# Nanobody swaps against acylphosphatase

The target is acylphosphatase: MFDFLSKKDRTPPALPQGTERRRYIITGQVQGVGFRYRARYAAQTLDLTGWVQNEDDGSVTLEVQGDPDKFISLFAMIQKSDYIQITGIRSKNIPPDPWERGFSVKGY

Starting nanobody binder, numbered sequentially along the chain: QVQLQESGGGLVQAGGSLRLSCAASGRISSDFTLGWFRQAPGKEREFVAAISLLLGSTYDADSVKGRFAISRDNAKNTVYLQMNSLKPEDTAVYYCAAMEDFSGPFLPEDFDYWGQGTQVTVSS

Co-folded model of the target and the binder:
């Protein structure tokens, strides 16, 4: 057996120039108010990949990848809900995943 | 590294208006919160206003609510402080400041980057 297939030593798909990935820890009134489904809809509309998950402490973790100019639009779309209130965000720039396709809602 | 450059300070009569600008450059992103603090002689630096670049939300200190407005230029990493109905007690050095995250309360120790400050003097 050759290591090529088992090692996954292949060229990853090229990501568009300027692609970034962020992990956001989002606090406030953000669970049980449709945040995760709004995030998926917004990400699909904006051609962003990633995932969103409720955390046990009441926060939401959102990873999003794509054109960073669209991240502002993502949050604008999420914030159109009167029930979602974001009171804090912590962010981290993390390495992009060139294999990621689509946007997932985790934990439902 | 983020660099902040204030401009627009000066002398103005009570009741007048002034607009401060803060140009941000370097490794700045939409994840940053930019804000204004001020320090009068003999007093501690106090929060004036902040804007989340990511959320677009603005926050004002009670002492300036209704008189000052923070905003940003959508095309640049520049924020403004519009100051109306100025009073002598608004006299201070005004500092632009930045932090990478967004979290209240907006304490000076939470902001990692600071401008040099611009003097605003309001005469009676």
């Amino acid at each position: 057996m050759f290591d090529f297939l088992s090692k996954k030593d292949r060229t990853p798909p090229a990501l568009p120039q300027g692609t970034e990935r962020r992990r956001y820890i989002i606090t406030g009134q953000v669970q049980g108010v449709g945040f995760r489904y709004r995030a998926r809809y917004a990400a699909q509309t904006l051609d962003l990949t990633g995932w969103v998950q409720n955390e046990d402490d009441g926060s939401v973790t959102l990873e999003v990848q794509g054109d960073p100019d669209k991240f502002i639009s993502l949050f604008a779309m999420i914030q159109k809900s009167d029930y979602i209130q974001i009171t804090g965000i912590r962010s981290k720039n993390i390495p992009p995943d060139p294999w990621e396709r689509g946007f997932s809602v985790k934990g439902y | 590294q983020v660099q902040l450059q204030e401009s627009g300070g000066g002398l103005v009569q009570a009741g007048g208006s002034l607009r401060l600008s803060c140009a941000a450059s370097g490794r700045i992103s939409s994840d940053f919160t930019l804000g204004w603090f001020r320090q009068a002689p003999g007093k501690e630096r106090e929060f004036v206003a902040a804007i989340s670049l990511l959320l677009g939300s603005t926050y004002d200190a009670d002492s300036v609510k209704g008189r000052f407005a923070i905003s940003r230029d959508n095309a640049k990493n520049t924020v403004y402080l519009q100051m109306n109905s100025l009073k002598p007690e608004d006299t201070a050095v005004y500092y632009c400041a930045a932090m990478e995250d967004f979290s209240g309360p907006f304490l000076p120790e939470d902001f990692d980057y600071w401008g040099q400050g611009t003097q605003v003097t309001v005469s009676s």

All structures and outcomes here are computed predictions, with no measured affinities behind them.

## Round 1: p.Ser29Asn + p.Leu34Met + p.Gly104Glu

Predicted outcome for these swaps: a gain of affinity. In the binder's CDR3, Glu104 makes a backbone-to-backbone hydrogen bond with target Thr87 that glycine lacked, possibly steadying the loop against that strand. In CDR1, Asn29 only grazes the target and Met34 stays clear. Binder Leu53 and Phe102 also pick up packing on target Ile72 and Ile89, respectively. No swap is isolated, and all three carry forward in the parent sequence, the best design so far.

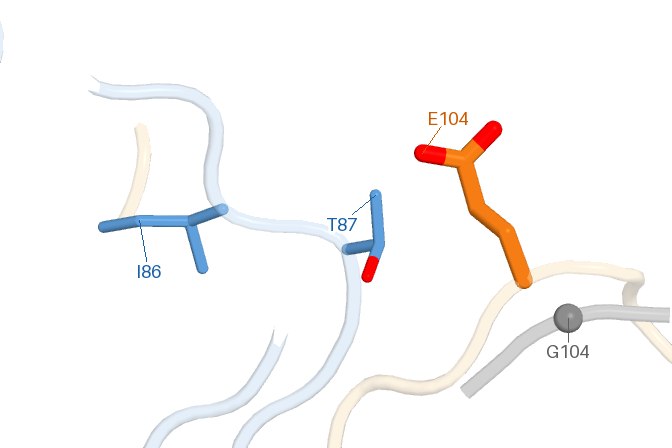
The p.Gly104Glu swap beside target Ile86 and Thr87, with the old side chain gray, the new one orange and target residues blue. Each close-up shows one of several predicted models, with close polar atoms joined by dashes; the description keeps to bonds found in a majority of the models.

## Round 2: p.Leu54Ser

Computed against the parent sequence, p.Leu54Ser is strongly negative for binding. Leu54 in CDR2 rests on target Tyr24, Phe71 and Phe75, and with serine no reliable pose emerges. A small polar side chain probably leaves this aromatic patch uncovered.

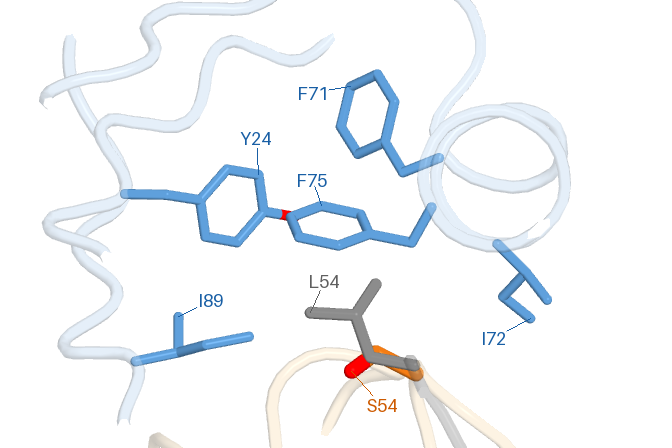
The p.Leu54Ser variant overlaid on the earlier pose, with target Tyr24, Phe71 and Phe75.

## Round 3: p.Asp31Gln + p.Leu54Met + p.Glu100Phe + p.Asp101Ile

Relative to the parent sequence, this set seems in the model to strongly disfavor complex formation. No dependable pose remains. The swaps replace binder Leu54, the peripheral Glu100, and both Asp31 and Asp101, which hydrogen-bond to target Ser91. Asp31 also forms a salt bridge with target Arg22. With so many contacts altered, the cost cannot be assigned.

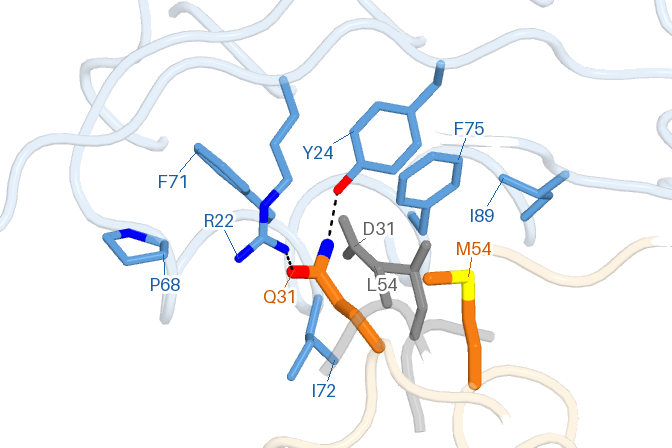
The p.Asp31Gln and p.Leu54Met swaps near target Arg22, Tyr24, Phe71 and Phe75.

## Round 4: p.Ser103Thr

Versus the parent sequence, the p.Ser103Thr variant is predicted to be about as good a binder. Both side chains at this CDR3 position merely brush target Thr87 and Gly88, so the extra methyl group apparently has little to do. Ser103 stays.

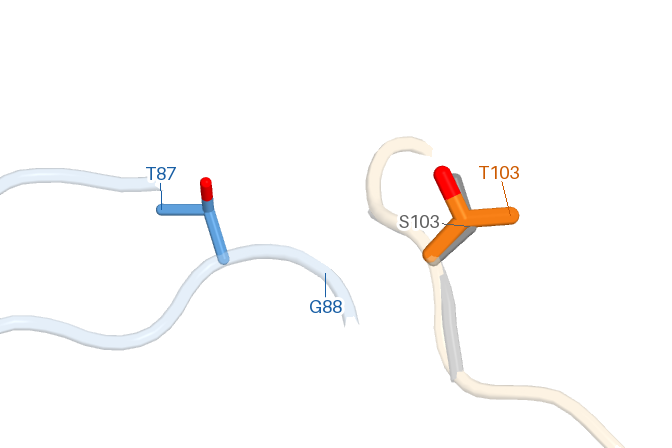
The p.Ser103Thr swap beside target Thr87 and Gly88.

## Round 5: p.Leu54Asp + p.Asp101Leu + p.Phe102Asp + p.Glu104Trp

Predicted outcome for this combination: a large loss of affinity. The model finds no convincing complex. Binder Asp54 would bring charge to the aromatic patch, while the CDR3 swaps replace three residues lying along target Thr87 to Ser91. Burying carboxylates in place of leucine and phenylalanine is a plausible cost, though neither is tested alone.

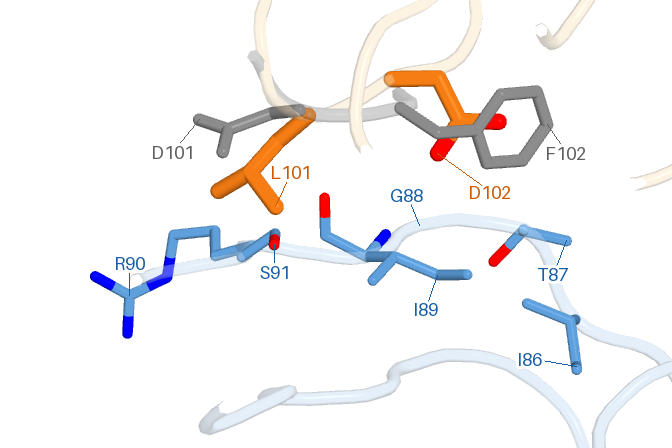
The p.Phe102Asp and p.Asp101Leu swaps overlaid on the earlier pose, along target Ile86 to Ser91.

## Round 6: p.Met99Arg + p.Asp101Tyr + p.Ser103Thr + p.Leu107Arg

Computed against the parent sequence, these CDR3 swaps are positive for binding. Tyr101 keeps the packing on target Arg90 but gives up aspartate's hydrogen bond to the target Ser91 backbone. Thr103 remains peripheral, and neither new arginine makes a lasting contact. Binder Leu53 and Phe102 even lose packing. An aromatic ring can suit an arginine neighbor, but the contacts do not explain the gain. All four swaps carry forward.

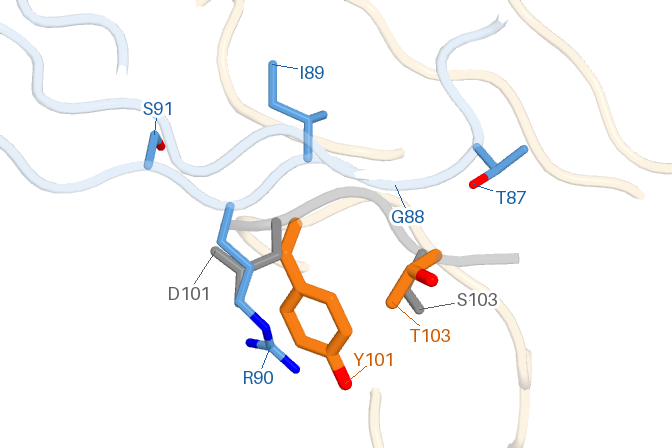
The p.Asp101Tyr and p.Ser103Thr swaps along target Thr87 to Ser91.

## Round 7: p.Leu55Glu

Relative to the parent sequence, p.Leu55Glu is predicted to strongly disfavor complex formation. Leu55 in CDR2 nestles between helix and strand, against target Phe75, Gln79, Ile86 and Ile89, with a backbone hydrogen bond to Gln79. Glutamate yields no trustworthy pose, probably because this largely nonpolar site cannot compensate a buried charge.

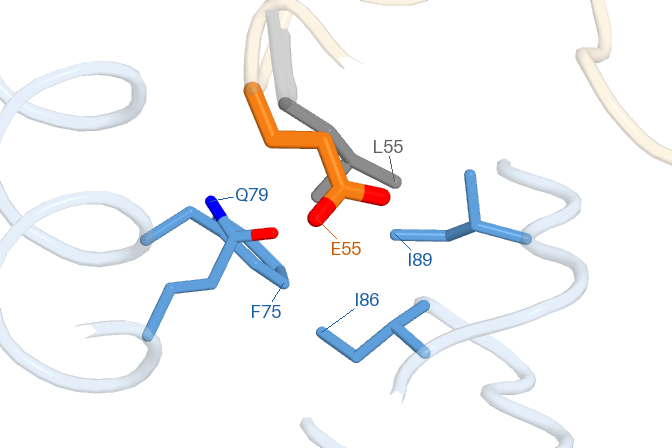
The p.Leu55Glu variant overlaid on the earlier pose, among target Phe75, Gln79, Ile86 and Ile89.

## Round 8: p.Asp31Leu

Versus the parent sequence, the p.Asp31Leu variant is probably a much weaker binder, by prediction. Asp31 in CDR1 pairs with target Arg22 and hydrogen-bonds to target Tyr24 and Ser91. Leucine is similar in size but can do neither, which likely explains why the model cannot place the variant reliably.

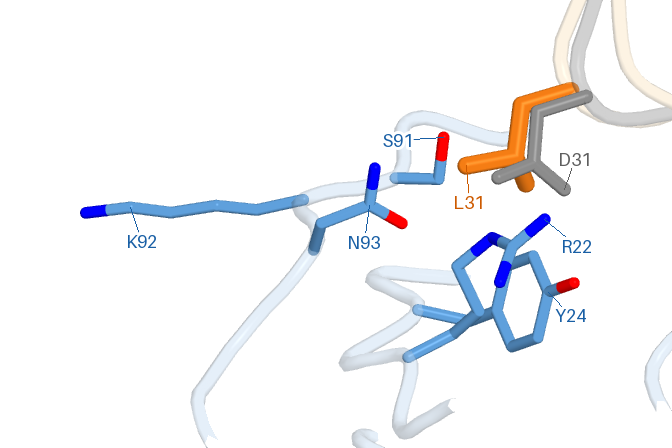
The p.Asp31Leu variant overlaid on the earlier pose, near target Arg22, Tyr24 and Ser91.

## Round 9: p.Phe102Val

Predicted outcome for p.Phe102Val: a large loss of affinity. Binder Phe102 makes a backbone-to-backbone hydrogen bond with target Ile89, whereas Val102 only skims target Thr87, Gly88 and Ile89. Valine has the same backbone groups, so the ring may matter by holding CDR3 in a shape that fits the strand.

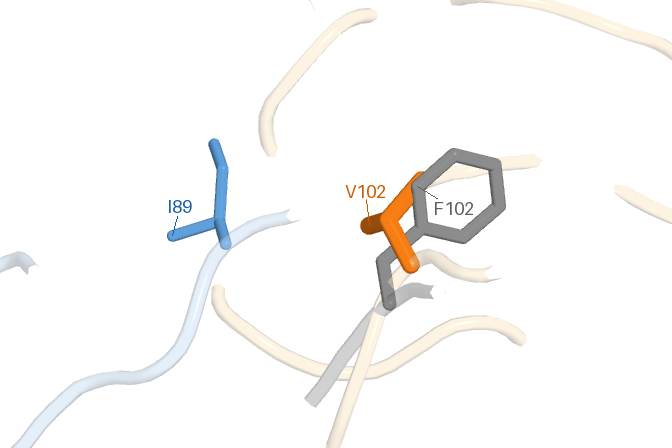
The p.Phe102Val swap beside target Ile89.

## Round 10: p.Asn29Ser + p.Ser30Gly + p.Asp31Asn

Computed against the parent sequence, these CDR1 swaps are negative for binding. Ser29 loses touch with the target, and Gly30 loses most of serine's contact with target Ile72. Asn31 keeps the hydrogen bond to target Tyr24 but neither the Arg22 salt bridge nor the Ser91 bond. Binder Glu100 pairs with Arg22 instead, while binder Leu54 and Leu55 each shed a contact. The loss may be spread across these changes.

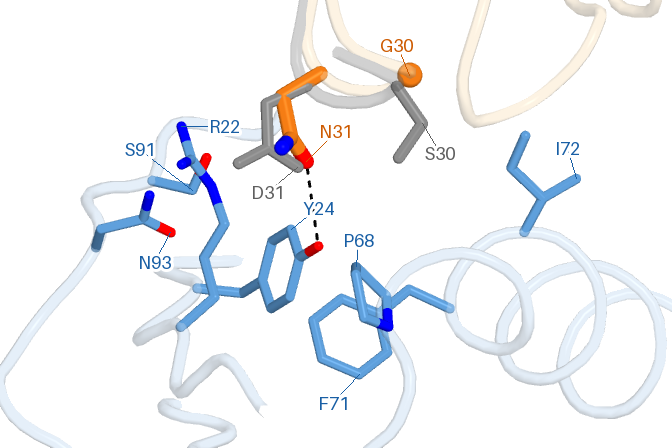
The p.Asp31Asn and p.Ser30Gly swaps near target Arg22, Tyr24, Ile72 and Ser91.

## Round 11: p.Tyr59Arg

Relative to the parent sequence, p.Tyr59Arg seems in the model to favor complex formation. Tyrosine and arginine at this CDR2 position both just graze target Thr87, so the contacts offer no explanation. Arg59 carries forward.

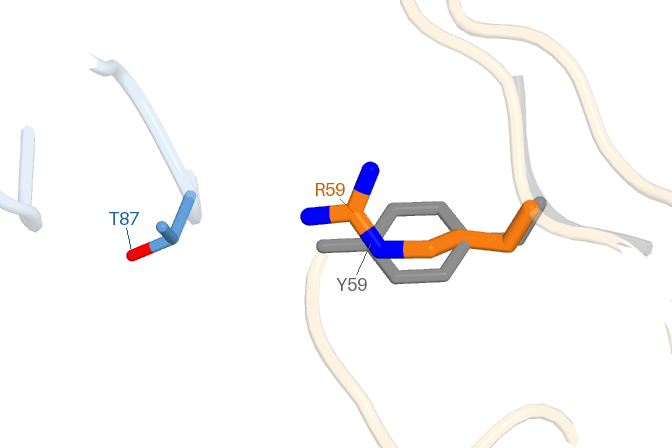
The p.Tyr59Arg swap near target Thr87.

## Round 12: p.Leu54Met

Versus the parent sequence, the p.Leu54Met variant is predicted to be the weaker binder. Binder Met54 reaches the same target residues as leucine: Tyr24, Phe71, Ile72 and Phe75. The decline is milder than with serine, suggesting that hydrophobic bulk preserves the pose while leucine's branched, less flexible shape fits better.

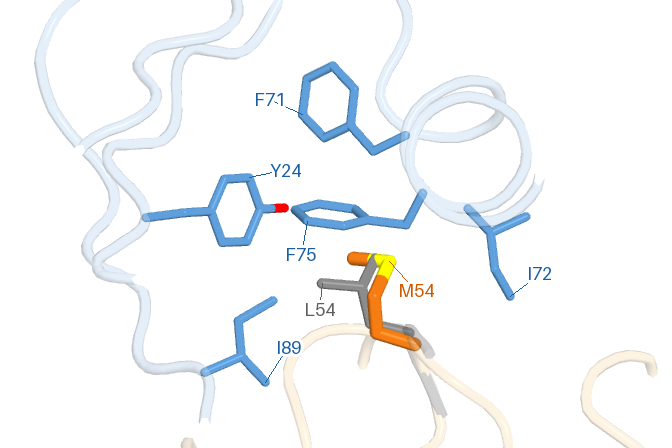
The p.Leu54Met swap against target Tyr24, Phe71, Ile72 and Phe75.

## Round 13: p.Asp31Gln + p.Arg59Asn + p.Tyr101Gln + p.Thr103His

Predicted outcome for this set: essentially no change in affinity. Binder Gln31 hydrogen-bonds to target Arg22 and Tyr24, and binder Glu100 takes over the salt bridge. Binder Gln101 bonds to the target Ser91 backbone and, like His103, packs against target Arg90. Binder Ser57 gains a bond to the target Ile86 backbone, but Asn59 and Ser30 lose their contacts. Gains and losses may cancel, and the parent sequence stands.

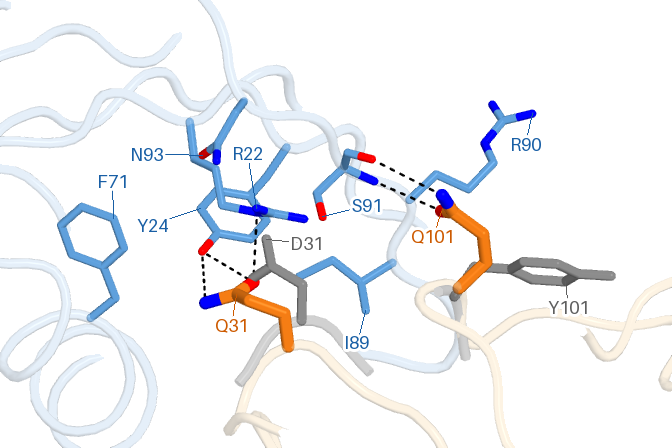
The p.Asp31Gln and p.Tyr101Gln swaps near target Arg22, Tyr24, Arg90 and Ser91.

## Round 14: p.Pro105Asp

Computed against the parent sequence, p.Pro105Asp is positive for binding. Neither residue at this CDR3 position holds a contact with the target. However, binder Phe102 and Glu104 now lean on target Thr87, and binder Asp31 regains packing on target Arg22. Removing proline's constraint may let the loop settle closer. Asp105 carries forward.

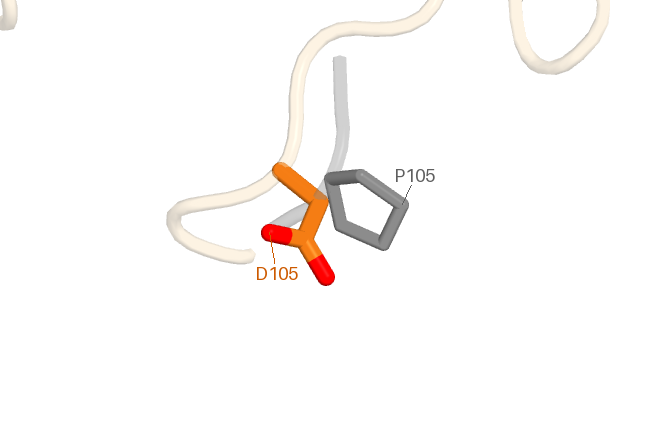
The p.Pro105Asp swap, with no target residue near enough to draw.

## Round 15: p.Asn29Ser + p.Leu54His + p.Leu55Asp + p.Arg59Glu

Relative to the parent sequence, these swaps are predicted to strongly disfavor complex formation. No credible pose results. Binder positions 29 and 59 had only glancing contacts, but both CDR2 leucines give way to polar or charged residues. Rounds 2 and 7 make those the likelier causes.

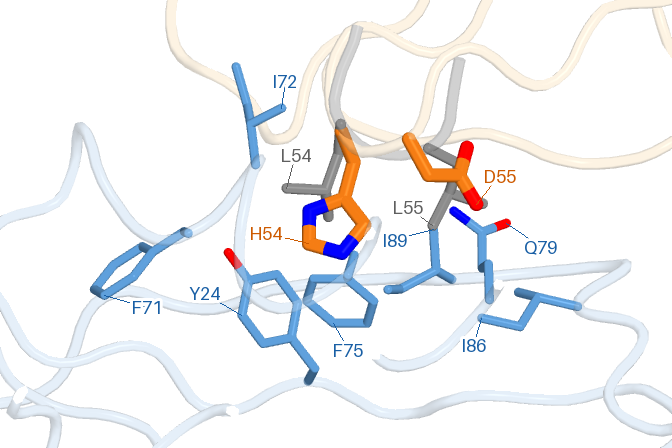
The p.Leu54His and p.Leu55Asp swaps overlaid on the earlier pose, near target Tyr24, Phe71, Phe75 and Ile89.

## Round 16: p.Asp31Asn + p.Leu55Lys + p.Glu104Gln

Versus the parent sequence, this variant is expected to be a far weaker binder. Its placement is unreliable. Binder Asn31 removes the charge facing target Arg22, Gln104 replaces a residue resting on target Thr87, and Lys55 brings charge to the nonpolar site. Asn31 still allowed a pose in round 10, so lysine is a reasonable but unproven suspect.

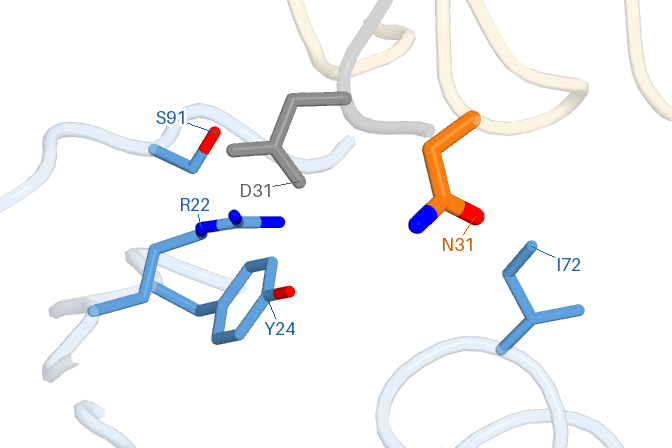
The p.Asp31Asn swap near target Arg22, Tyr24 and Ser91.

## Round 17: p.Asn29Asp + p.Tyr101Glu + p.Phe102Thr

Predicted outcome for these swaps: a large loss of affinity. Binder Asp29 gains a salt bridge with target Arg22, and Glu101 still touches target Arg90. Thr102 keeps the backbone bond to target Ile89 but loses the packing on Thr87, while binder Asp31 and Leu54 lose packing on target Tyr24 and Phe71, respectively. Together with round 9, this hints that position 102 supplies more than a backbone bond, though the swap is not isolated here.

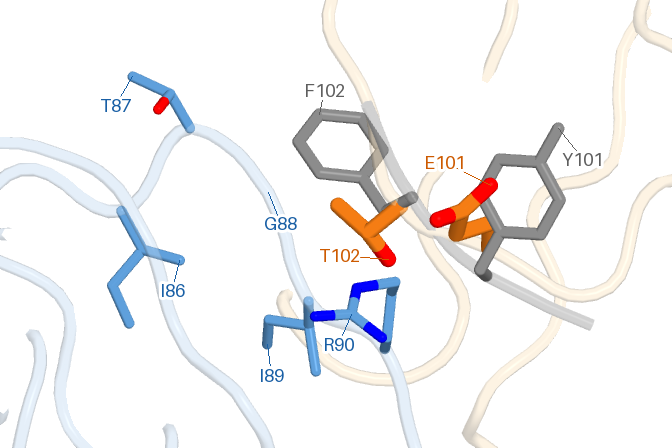
The p.Phe102Thr and p.Tyr101Glu swaps along target Ile86 to Arg90.

## The final design

The best design is the round 14 variant, which combines the swaps from rounds 1, 6, 11 and 14. It has a confidently modelled interface and is predicted to bind far better than the start.

Final sequence: QVQLQESGGGLVQAGGSLRLSCAASGRINSDFTMGWFRQAPGKEREFVAAISLLLGSTRDADSVKGRFAISRDNAKNTVYLQMNSLKPEDTAVYYCAAREYFTEDFRPEDFDYWGQGTQVTVSS

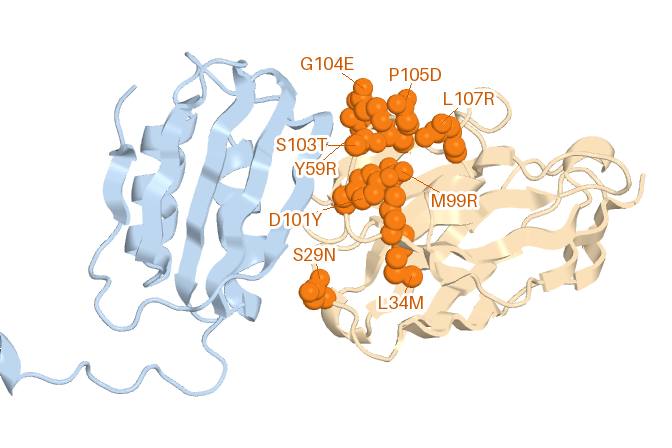
The final complex, with the target pale blue, the binder pale orange and side chains that differ from the start as orange spheres.

## What the target wants

The predictions favor leucine at binder positions 54 and 55, covering the nonpolar surface formed by target Tyr24, Phe71, Ile72, Phe75, Ile86 and Ile89. Every variant with a polar or charged residue at either position fares far worse, and even methionine at 54 costs predicted affinity.

Binder position 31 favors a polar partner for target Arg22, Tyr24 and Ser91. Aspartate serves all three, glutamine is tolerated in one combination, and leucine is best avoided.

Along the target's Thr87 to Arg90 strand, the predictions favor phenylalanine at binder position 102 over smaller residues, with its backbone bonded to Ile89. Binder position 101, against Arg90, is more permissive, accommodating aspartate, tyrosine or glutamine in different backgrounds. With these anchors intact, the individually tested gains come from the margins, at binder Arg59 and Asp105.